Designing a nanobody against Daphnia CB1 cannabinoid receptor-interacting protein 1

This site on Daphnia CB1 cannabinoid receptor-interacting protein 1 mixes many lysines and arginines with exposed backbone, a histidine and a tryptophan. A binder must compensate for stripping water from charged groups while also fitting against rings and loops. All structures and binding effects described here are computed, not measured.

Target sequence: MGSFRLTLSLHKEPDNKPVFCKVDGQRFAQPRTVKFLADSKYRVDVNIRPAKTVRGIAVMEKSLEVTDNSSKLEDENASSYSAQFQLDNLQPSKKGQRESVSLHVKVNTFTTTLQIKIYKANSTQHCDWGTTVHSIEYECHTDQQNNSIKIVKDTFR

Starting nanobody: QVQLQESGGGLVQPGGSLRLSCAASGSISRIDEMGWYRQAPGKQREPVAISASTGHTNYAEPVKGRFTISRDNAQNKVYLQMNSLKPEDTAVYYCWLEDDDTNDISWGQGTQVTVSS

The two are predicted to dock like this:
Amino acid sequence: MGSFRLTLSLHKEPDNKPVFCKVDGQRFAQPRTVKFLADSKYRVDVNIRPAKTVRGIAVMEKSLEVTDNSSKLEDENASSYSAQFQLDNLQPSKKGQRESVSLHVKVNTFTTTLQIKIYKANSTQHCDWGTTVHSIEYECHTDQQNNSIKIVKDTFR
Amino acid sequence: QVQLQESGGGLVQPGGSLRLSCAASGSISRIDEMGWYRQAPGKQREPVAISASTGHTNYAEPVKGRFTISRDNAQNKVYLQMNSLKPEDTAVYYCWLEDDDTNDISWGQGTQVTVSS
């Protein structure tokens, strides 16, 4: 049974600012809520150790163009990929609500769901500050019989 | 309509301390995050400290270890204890909150903190 660590980082383009989160505790399904600005472009970075080939990245079921950055790494036993996405046609989140965004990384079938809040396009000062999310680390186990991945722990950094 | 009123600003010597207070009043439904921003002359408004209703706190790097945020959820108040003040802490300090039920974000009018060298 293999194990690996998958680390996600999210940044808003073009200024390369990290995303921020709210600490909601037990009020919602997830204790932390990632903040997104409406009509903005984001980059997801995926780092995997030990190295694995990523065949695709999708956000909200939309397949993205993937860039393989693994040759830029000092550690030969790691891989790095990036992709850009935009939260097209999404309205700011409604009062007292949180929404979900699915993220799929095609190294077998890694799937995660982020709890999010979408801010109005002109609310940059509030969206782009708060608790910084440098990365989200996933400790993963592979089940080769089912070609599946089990996330055993996630940690916001 | 939520109104925020800061107090506790003033003139202090380097190394001194001040305690800022902020009281929220008006039509408050559910306060989630409260905190402090500051704006020095000629600079953009920058974050200082945030307190979530869960008790989680976050600080900007320049103030870590010197400033402490606290809040009184029953009275809808937030405080900023500022120790070991430096001239670079001179700014107008703004109280801020987010009402999660209305999605409204409210700002106070600010209180001046001056650290004279």
């Amino acid at each position: 049974m293999g194990s690996f660590r998958l680390t996600l980082s999210l940044h808003k383009e073009p200024d390369n600012k990290p995303v921020f989160c709210k600490v909601d505790g037990q009020r919602f399904a997830q204790p932390r809520t990632v903040k997104f600005l409406a009509d903005s472009k984001y980059r997801v970075d995926v780092n995997i150790r030990p190295a694995k080939t990523v065949r695709g990245i999708a956000v909200m079921e939309k397949s993205l163009e993937v860039t393989d950055n693994s040759s830029k790494l000092e550690d030969e036993n790691a891989s790095s990929y990036s992709a850009q996405f935009q939260l097209d046609n999404l309205q700011p989140s409604k009062k007292g609500q949180r929404e979900s965004v699915s993220l799929h990384v095609k190294v077998n079938t890694f799937t995660t769901t982020l709890q999010i809040k979408i801010y109005k396009a002109n609310s940059t000062q509030h969206c782009d500050w708060g608790t910084t999310v440098h990365s989200i680390e996933y400790e993963c186990h592979t089940d080769q019989q089912n070609n599946s991945i089990k996330i055993v722990k996630d940690t916001f950094r | 309509q939520v109104q925020l009123q800061e107090s506790g600003g003033g003139l202090v010597q380097p190394g001194g301390s001040l305690r800022l207070s902020c009281a929220a009043s008006g039509s408050i439904s559910r306060i989630d995050e409260m905190g402090w921003y500051r704006q020095a002359p000629g600079k953009q408004r920058e974050p200082v400290a945030i307190s979530a209703s869960t008790g989680h706190t976050n600080y900007a790097e320049p103030v870590k270890g010197r400033f402490t945020i606290s809040r009184d959820n029953a009275q809808n108040k937030v405080y900023l204890q500022m120790n070991s003040l430096k001239p670079e802490d001179t700014a107008v300090y703004y109280c801020w909150l987010e009402d999660d039920d209305t999605n409204d974000i409210s700002w106070g009018q600010g209180t001046q903190v001056t650290v004279s060298s």

Numbering is sequential along each chain and follows no antibody scheme. Each candidate is made from, and compared with, the best design so far, called the parent.

The first candidate is T102D+N103E, in the binder's CDR3 loop. Thr102 grazes target Lys95, while Asn103 hydrogen-bonds to target Lys117 and the Ser93 backbone. The change is predicted to be neutral and is not kept. Asp102 forms a salt bridge with target Lys22 and Glu103 rests against Lys95, but binder Glu98 and Asp100 lose their bonds to target Tyr119 and Lys117, respectively. Gains and losses may cancel.

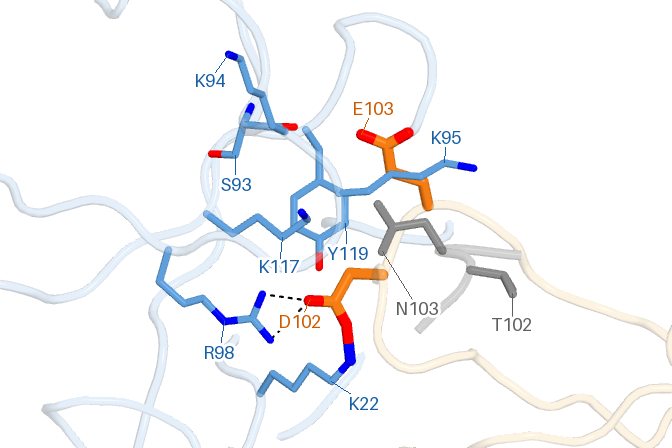
T102D+N103E near target Lys22, Lys95 and Lys117, with the parent overlaid on the new pose, old side chains gray, new ones orange and target residues blue. Each close-up shows one of several predicted models, with close polar atoms joined by dashes; only those that persist from model to model count as bonds in the text.

R30Q+D100K replaces binder Arg30, which sits in CDR1 near the like-charged target Arg27, and Asp100, which forms salt bridges with target Arg27, Arg98 and Lys117. It ranks worse, with no reliable binding pose. Lysine among those positive charges probably costs more than removing Arg30 saves.

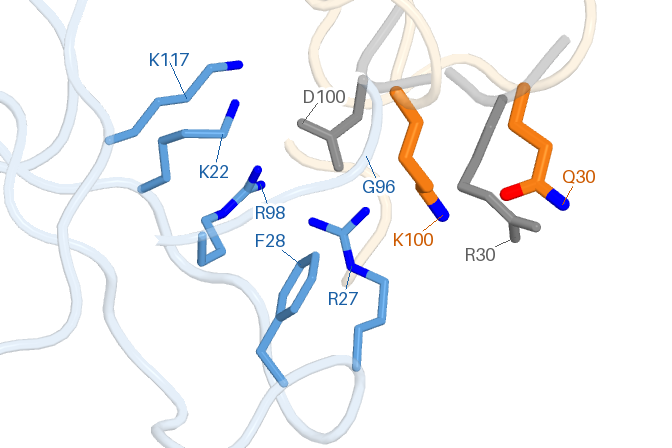
R30Q+D100K near target Arg27, Arg98 and Lys117.

R30N+T54D+D101Y removes the same arginine and alters two peripheral residues: CDR2 Thr54, which brushes target Val23, Asp24 and Gly25, and CDR3 Asp101, which brushes target Lys95 and Gly96. The set is predicted to be deleterious. Its geometry is uncertain, though the new Asp54 might repel target Asp24.

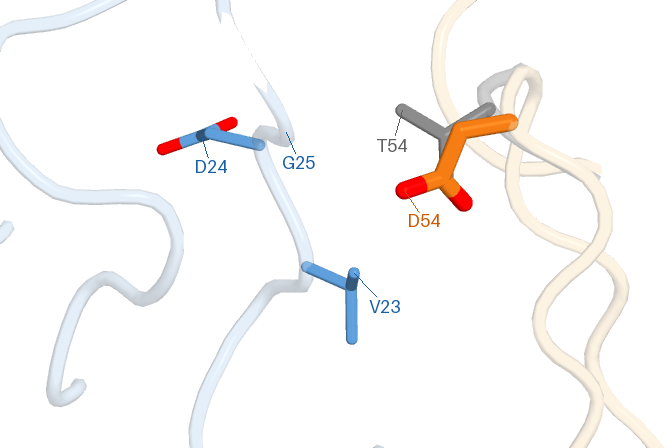
T54D beside target Val23, Asp24 and Gly25.

R30K+D32E preserves both CDR1 charges. Binder Asp32, like Arg30, lies near target Arg27, and it pairs with that residue, Lys22 and Arg98. The candidate ranks worse and cannot be placed reliably, suggesting that side-chain shape matters here as well as charge.

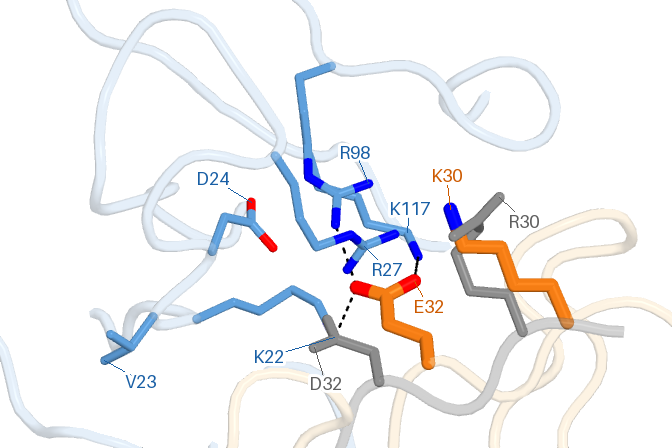
R30K+D32E near target Lys22, Arg27 and Arg98.

In T54R+N58F+I105H, the lightly engaged Thr54 changes along with CDR2 Asn58, which hydrogen-bonds to the target's Gly130 backbone, and CDR3 Ile105, which lies against target His126. The predicted effect is deleterious. Added bulk in CDR2 may crowd the interface, but no dependable structure identifies the cause.

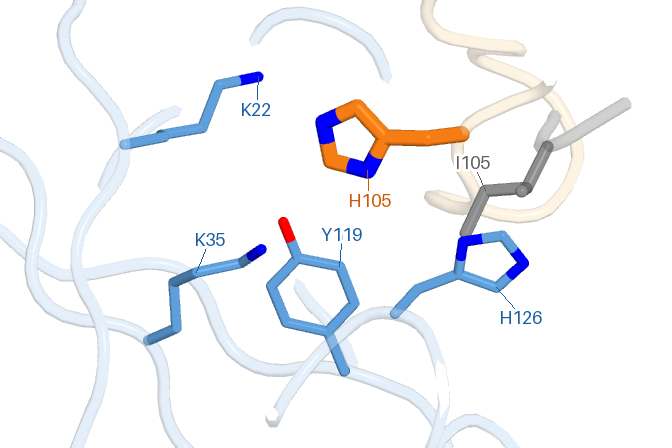
I105H near target Tyr119 and His126.

D32S+W96Y removes the salt-bridging charge of binder Asp32 and shrinks CDR3 Trp96, which contacts target His126. It ranks worse, and its pose is unresolved. Losing the acid is a plausible reason, although the two mutations cannot be separated.

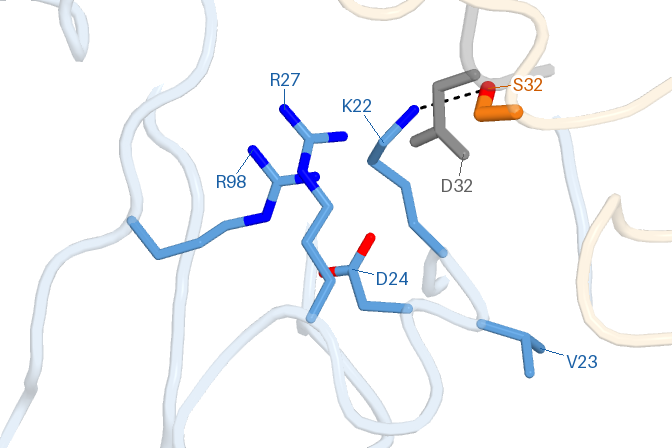
D32S facing target Lys22, Arg27 and Arg98.

E33S+D100G+I105V trims three binder side chains: Glu33 against target Lys22, Asp100 in the basic cluster, and Ile105 against target His126. The combination is predicted to be deleterious. No trustworthy pose emerges, but glycine cannot replace the salt bridges of Asp100, which probably contributes.

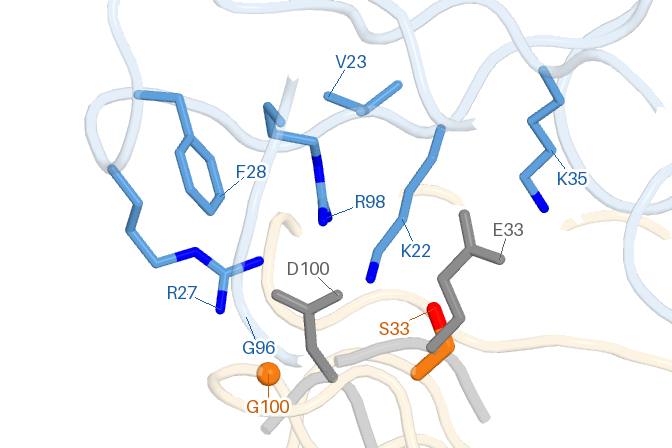
E33S+D100G near target Lys22, Arg27 and Arg98.

R30Y+N58V changes the arginine beside target Arg27 and the asparagine bonded to target Gly130. It ranks better and becomes the parent. Tyr30 now lies against Arg27, and Val58 against target Trp129 and Gly130. Replacing charge repulsion with a ring contact may help, as may a compact hydrophobic neighbor for the tryptophan; neither mutation is tested alone.

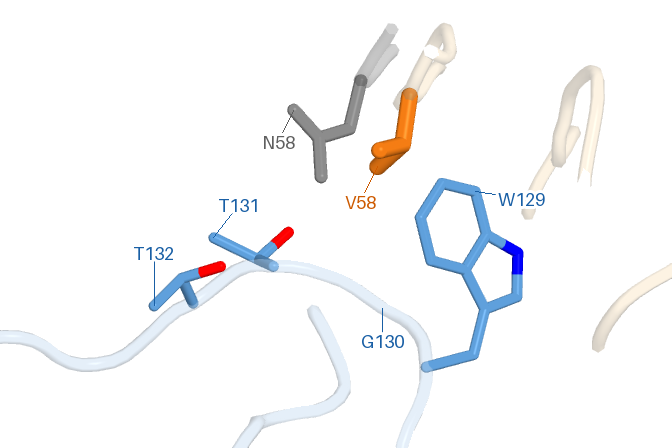
N58V beside target Trp129 and Gly130.

W96L+D101Y+D104E reworks CDR3, where Trp96 meets target His126, Asp101 skims target Lys95 and Gly96, and Asp104 has no consistent partner. The set is predicted to be beneficial and is carried forward. Leu96 keeps the His126 contact, Tyr101 rests on Lys95 with a hydrogen bond between their backbones, and Glu104 just reaches target Lys120. Binder Glu33 also gains a hydrogen bond to His126, and framework Arg45 meets target Gln125. The smaller leucine may let the surfaces settle closer. D101Y also appears in an earlier, worse candidate, so its companions evidently matter.

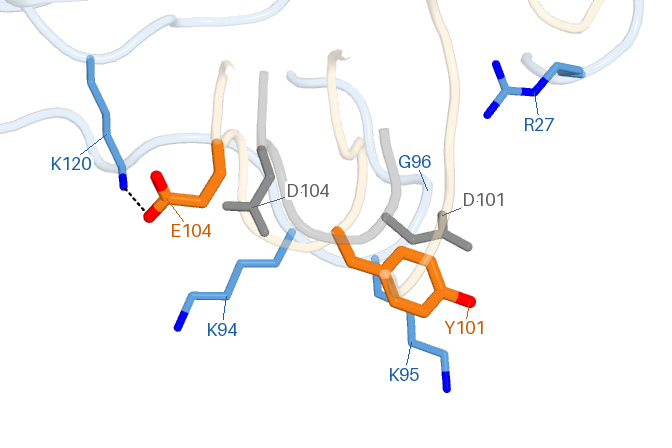
D101Y+D104E near target Lys95, Gly96 and Lys120.

Y30F+D32E removes the hydroxyl from Tyr30, which in this parent hydrogen-bonds to target Arg27, and lengthens the salt-bridging Asp32. The pair ranks worse. Phe30 still touches Arg27, but without the hydrogen bond, and Glu32 trades Arg27 for target Lys117. Binder Glu33 loses its salt bridge to target Lys35, and both Glu33 and Tyr101 lose packing. Both candidates containing D32E fare worse, suggesting that the shorter acid fits better.

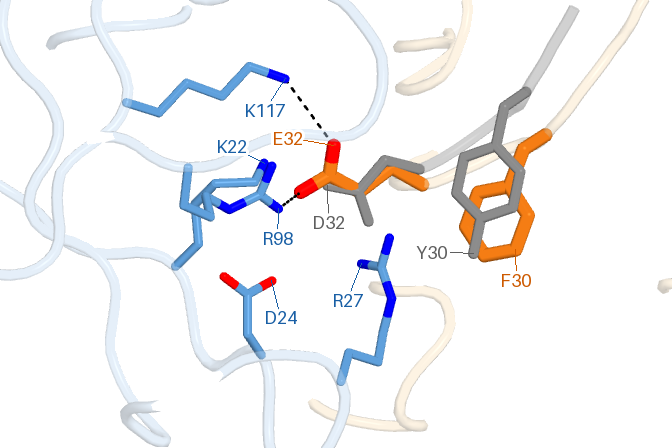
Y30F+D32E near target Lys22, Arg27, Arg98 and Lys117.

V58Y+Y101R enlarges the valine against target Trp129 and Gly130 and puts a positive charge in place of the tyrosine on target Lys95. It is predicted to be strongly deleterious, with no credible pose. Arginine may repel the lysine-rich loop, and a ring may be too large at binder position 58, consistent with the earlier N58F candidate.

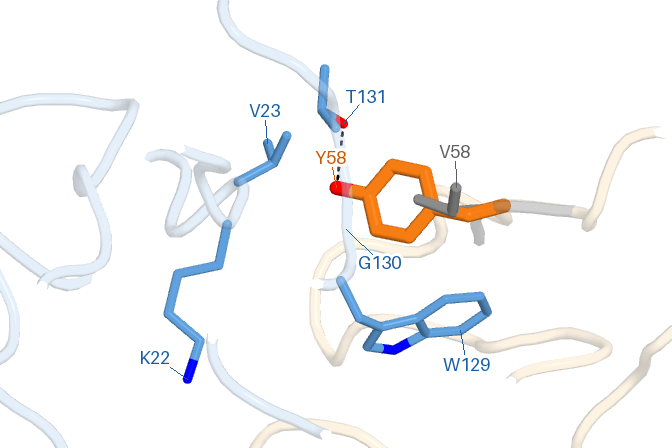
V58Y near target Trp129, Gly130 and Thr131.

A52S+I105P alters CDR2 Ala52, in slight contact with target Val23, and Ile105, now against target Tyr119 and His126. This candidate ranks better and takes over as parent. Ser52 remains marginal, and Pro105 keeps the His126 contact. Binder Asp100 and Tyr101 close onto target Gly96, and binder Arg45 exchanges packing on target Gln125 for a backbone hydrogen bond, although Glu33 loses its salt bridge to target Lys35. Proline may hold CDR3 in a useful shape, but the serine could also contribute.

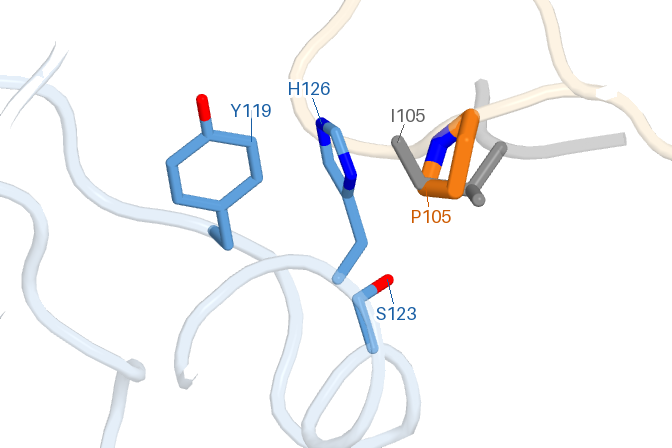
I105P near target Tyr119, Ser123 and His126.

L96F+D100Y+E104I makes CDR3 more hydrophobic. In the parent, Leu96 touches target His126, Asp100 pairs with target Arg27 and Arg98, and Glu104 pairs with target Lys120. The candidate ranks far worse and lacks a reliable pose. Removing two acids that face positive charges is the likeliest explanation.

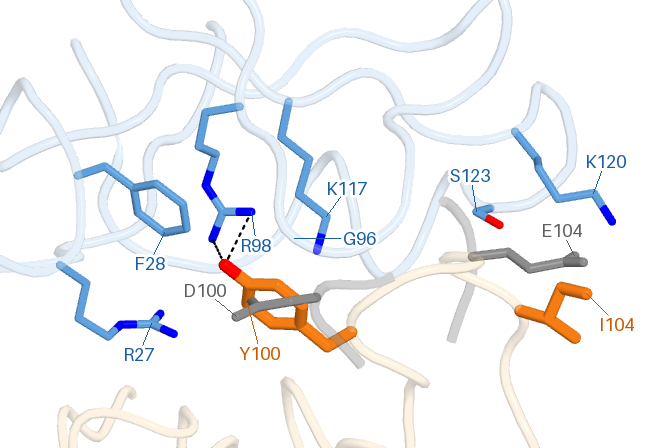
D100Y+E104I near target Arg27, Arg98 and Lys120.

H56V+V58H+E98N spans two binder loops. His56 contacts target Val23 and Thr131, and Val58 lies on target Trp129. Glu98 forms salt bridges with target Lys22 and Lys117 and hydrogen bonds with Tyr119 and His126. The prediction is strongly deleterious, and the complex is poorly defined. A shorter, neutral asparagine probably cannot sustain the Glu98 network, though the CDR2 mutations may share the cost.

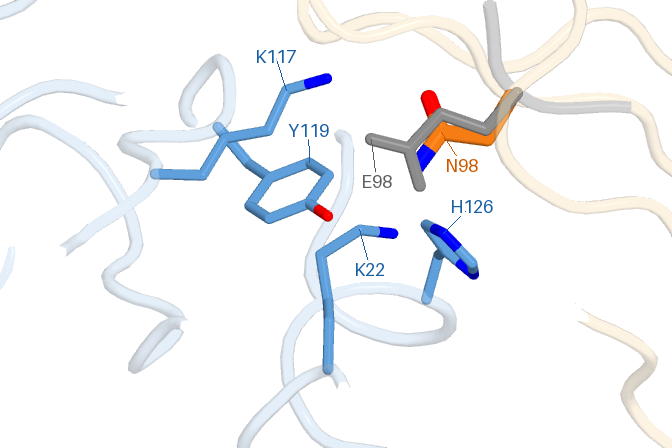
E98N overlaid on the parent's pose, near target Lys22, Lys117, Tyr119 and His126.

D99E+D100M lengthens binder Asp99, which only skims target Lys117, and replaces Asp100, the partner of target Arg27 and Arg98. It ranks far worse. Glu99 finds no stable contact, and binder Arg45 loses a hydrogen bond to target Gln125. Met100 nestles against target Arg27 and Phe28 and makes a backbone hydrogen bond with Gly96, but these contacts apparently cannot make up for the missing salt bridges.

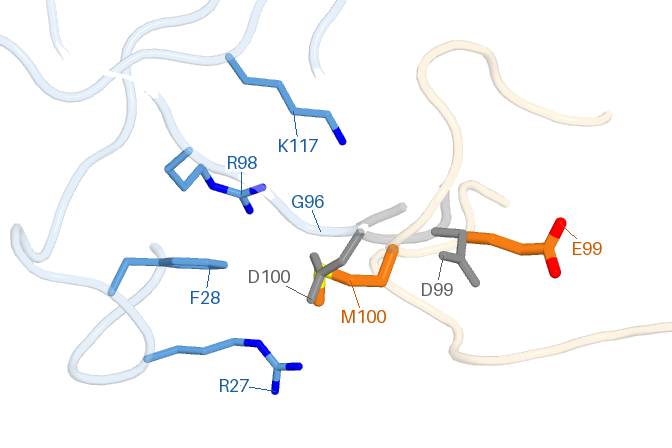
D99E+D100M near target Arg27, Phe28, Gly96 and Arg98.

Y101F+N103S changes binder Tyr101, which lies along target Lys94 to Gly96, and Asn103, which touches target Pro92 and bonds to the Leu90 and Lys120 backbones. The pair is predicted to be neutral, so the parent stays. Phe101 retains Lys95 and Gly96, while Ser103 swaps the Leu90 bond for a backbone bond with target Ser93. Similar coverage of the loop may explain the tolerance, despite some contacts lost elsewhere.

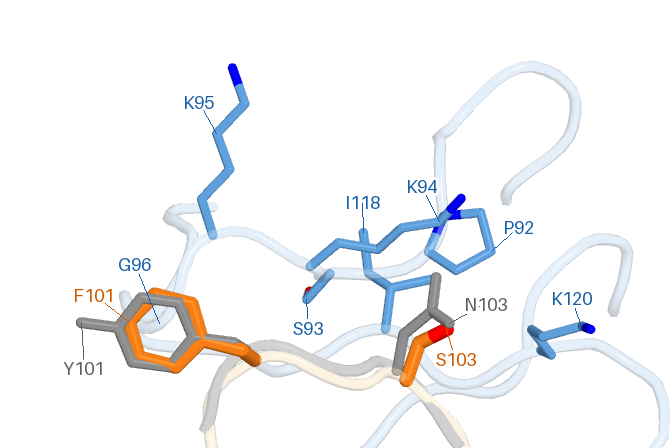
Y101F+N103S near target Pro92, Ser93, Lys95 and Lys120.

The best design overall carries R30Y+A52S+N58V+W96L+D101Y+D104E+I105P. It ranks far better than the starting nanobody, and its interface is predicted with confidence.

Final sequence: QVQLQESGGGLVQPGGSLRLSCAASGSISYIDEMGWYRQAPGKQREPVAISSSTGHTVYAEPVKGRFTISRDNAQNKVYLQMNSLKPEDTAVYYCLLEDDYTNEPSWGQGTQVTVSS

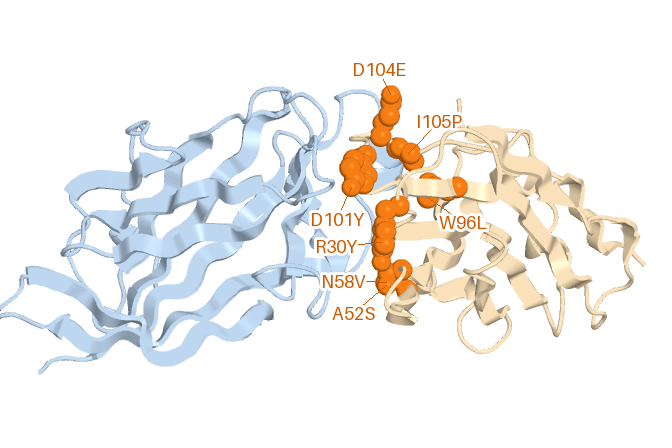
The final complex, with the target pale blue, the binder pale orange and side chains that differ from the start as orange spheres.

The predictions favor a binder that meets this target's positive charges with well-placed acids: Asp32 and Asp100 facing target Arg27 and Arg98, Glu98 reaching target Lys22 and Lys117, and Glu33 and Glu104 adding salt bridges to target Lys22 and Lys120, respectively. Every candidate that replaces binder Asp32, Glu98 or Asp100 ranks worse, yet extra acids at 102 and 103 bring no predicted gain.

Around these charges, the favored binder has tyrosine at 30 against target Arg27, an aromatic ring at 101 along the target's Lys95 loop, a compact valine at 58 on target Trp129, and Leu96 and Pro105 against target His126. Framework Tyr37 and Arg45 add hydrogen bonds to target Gln125. The predictions argue against positive side chains facing the basic patches, rings at 58, and trading the central acids for hydrophobic contact. Because the mutations always come in groups, each single-position preference remains an inference.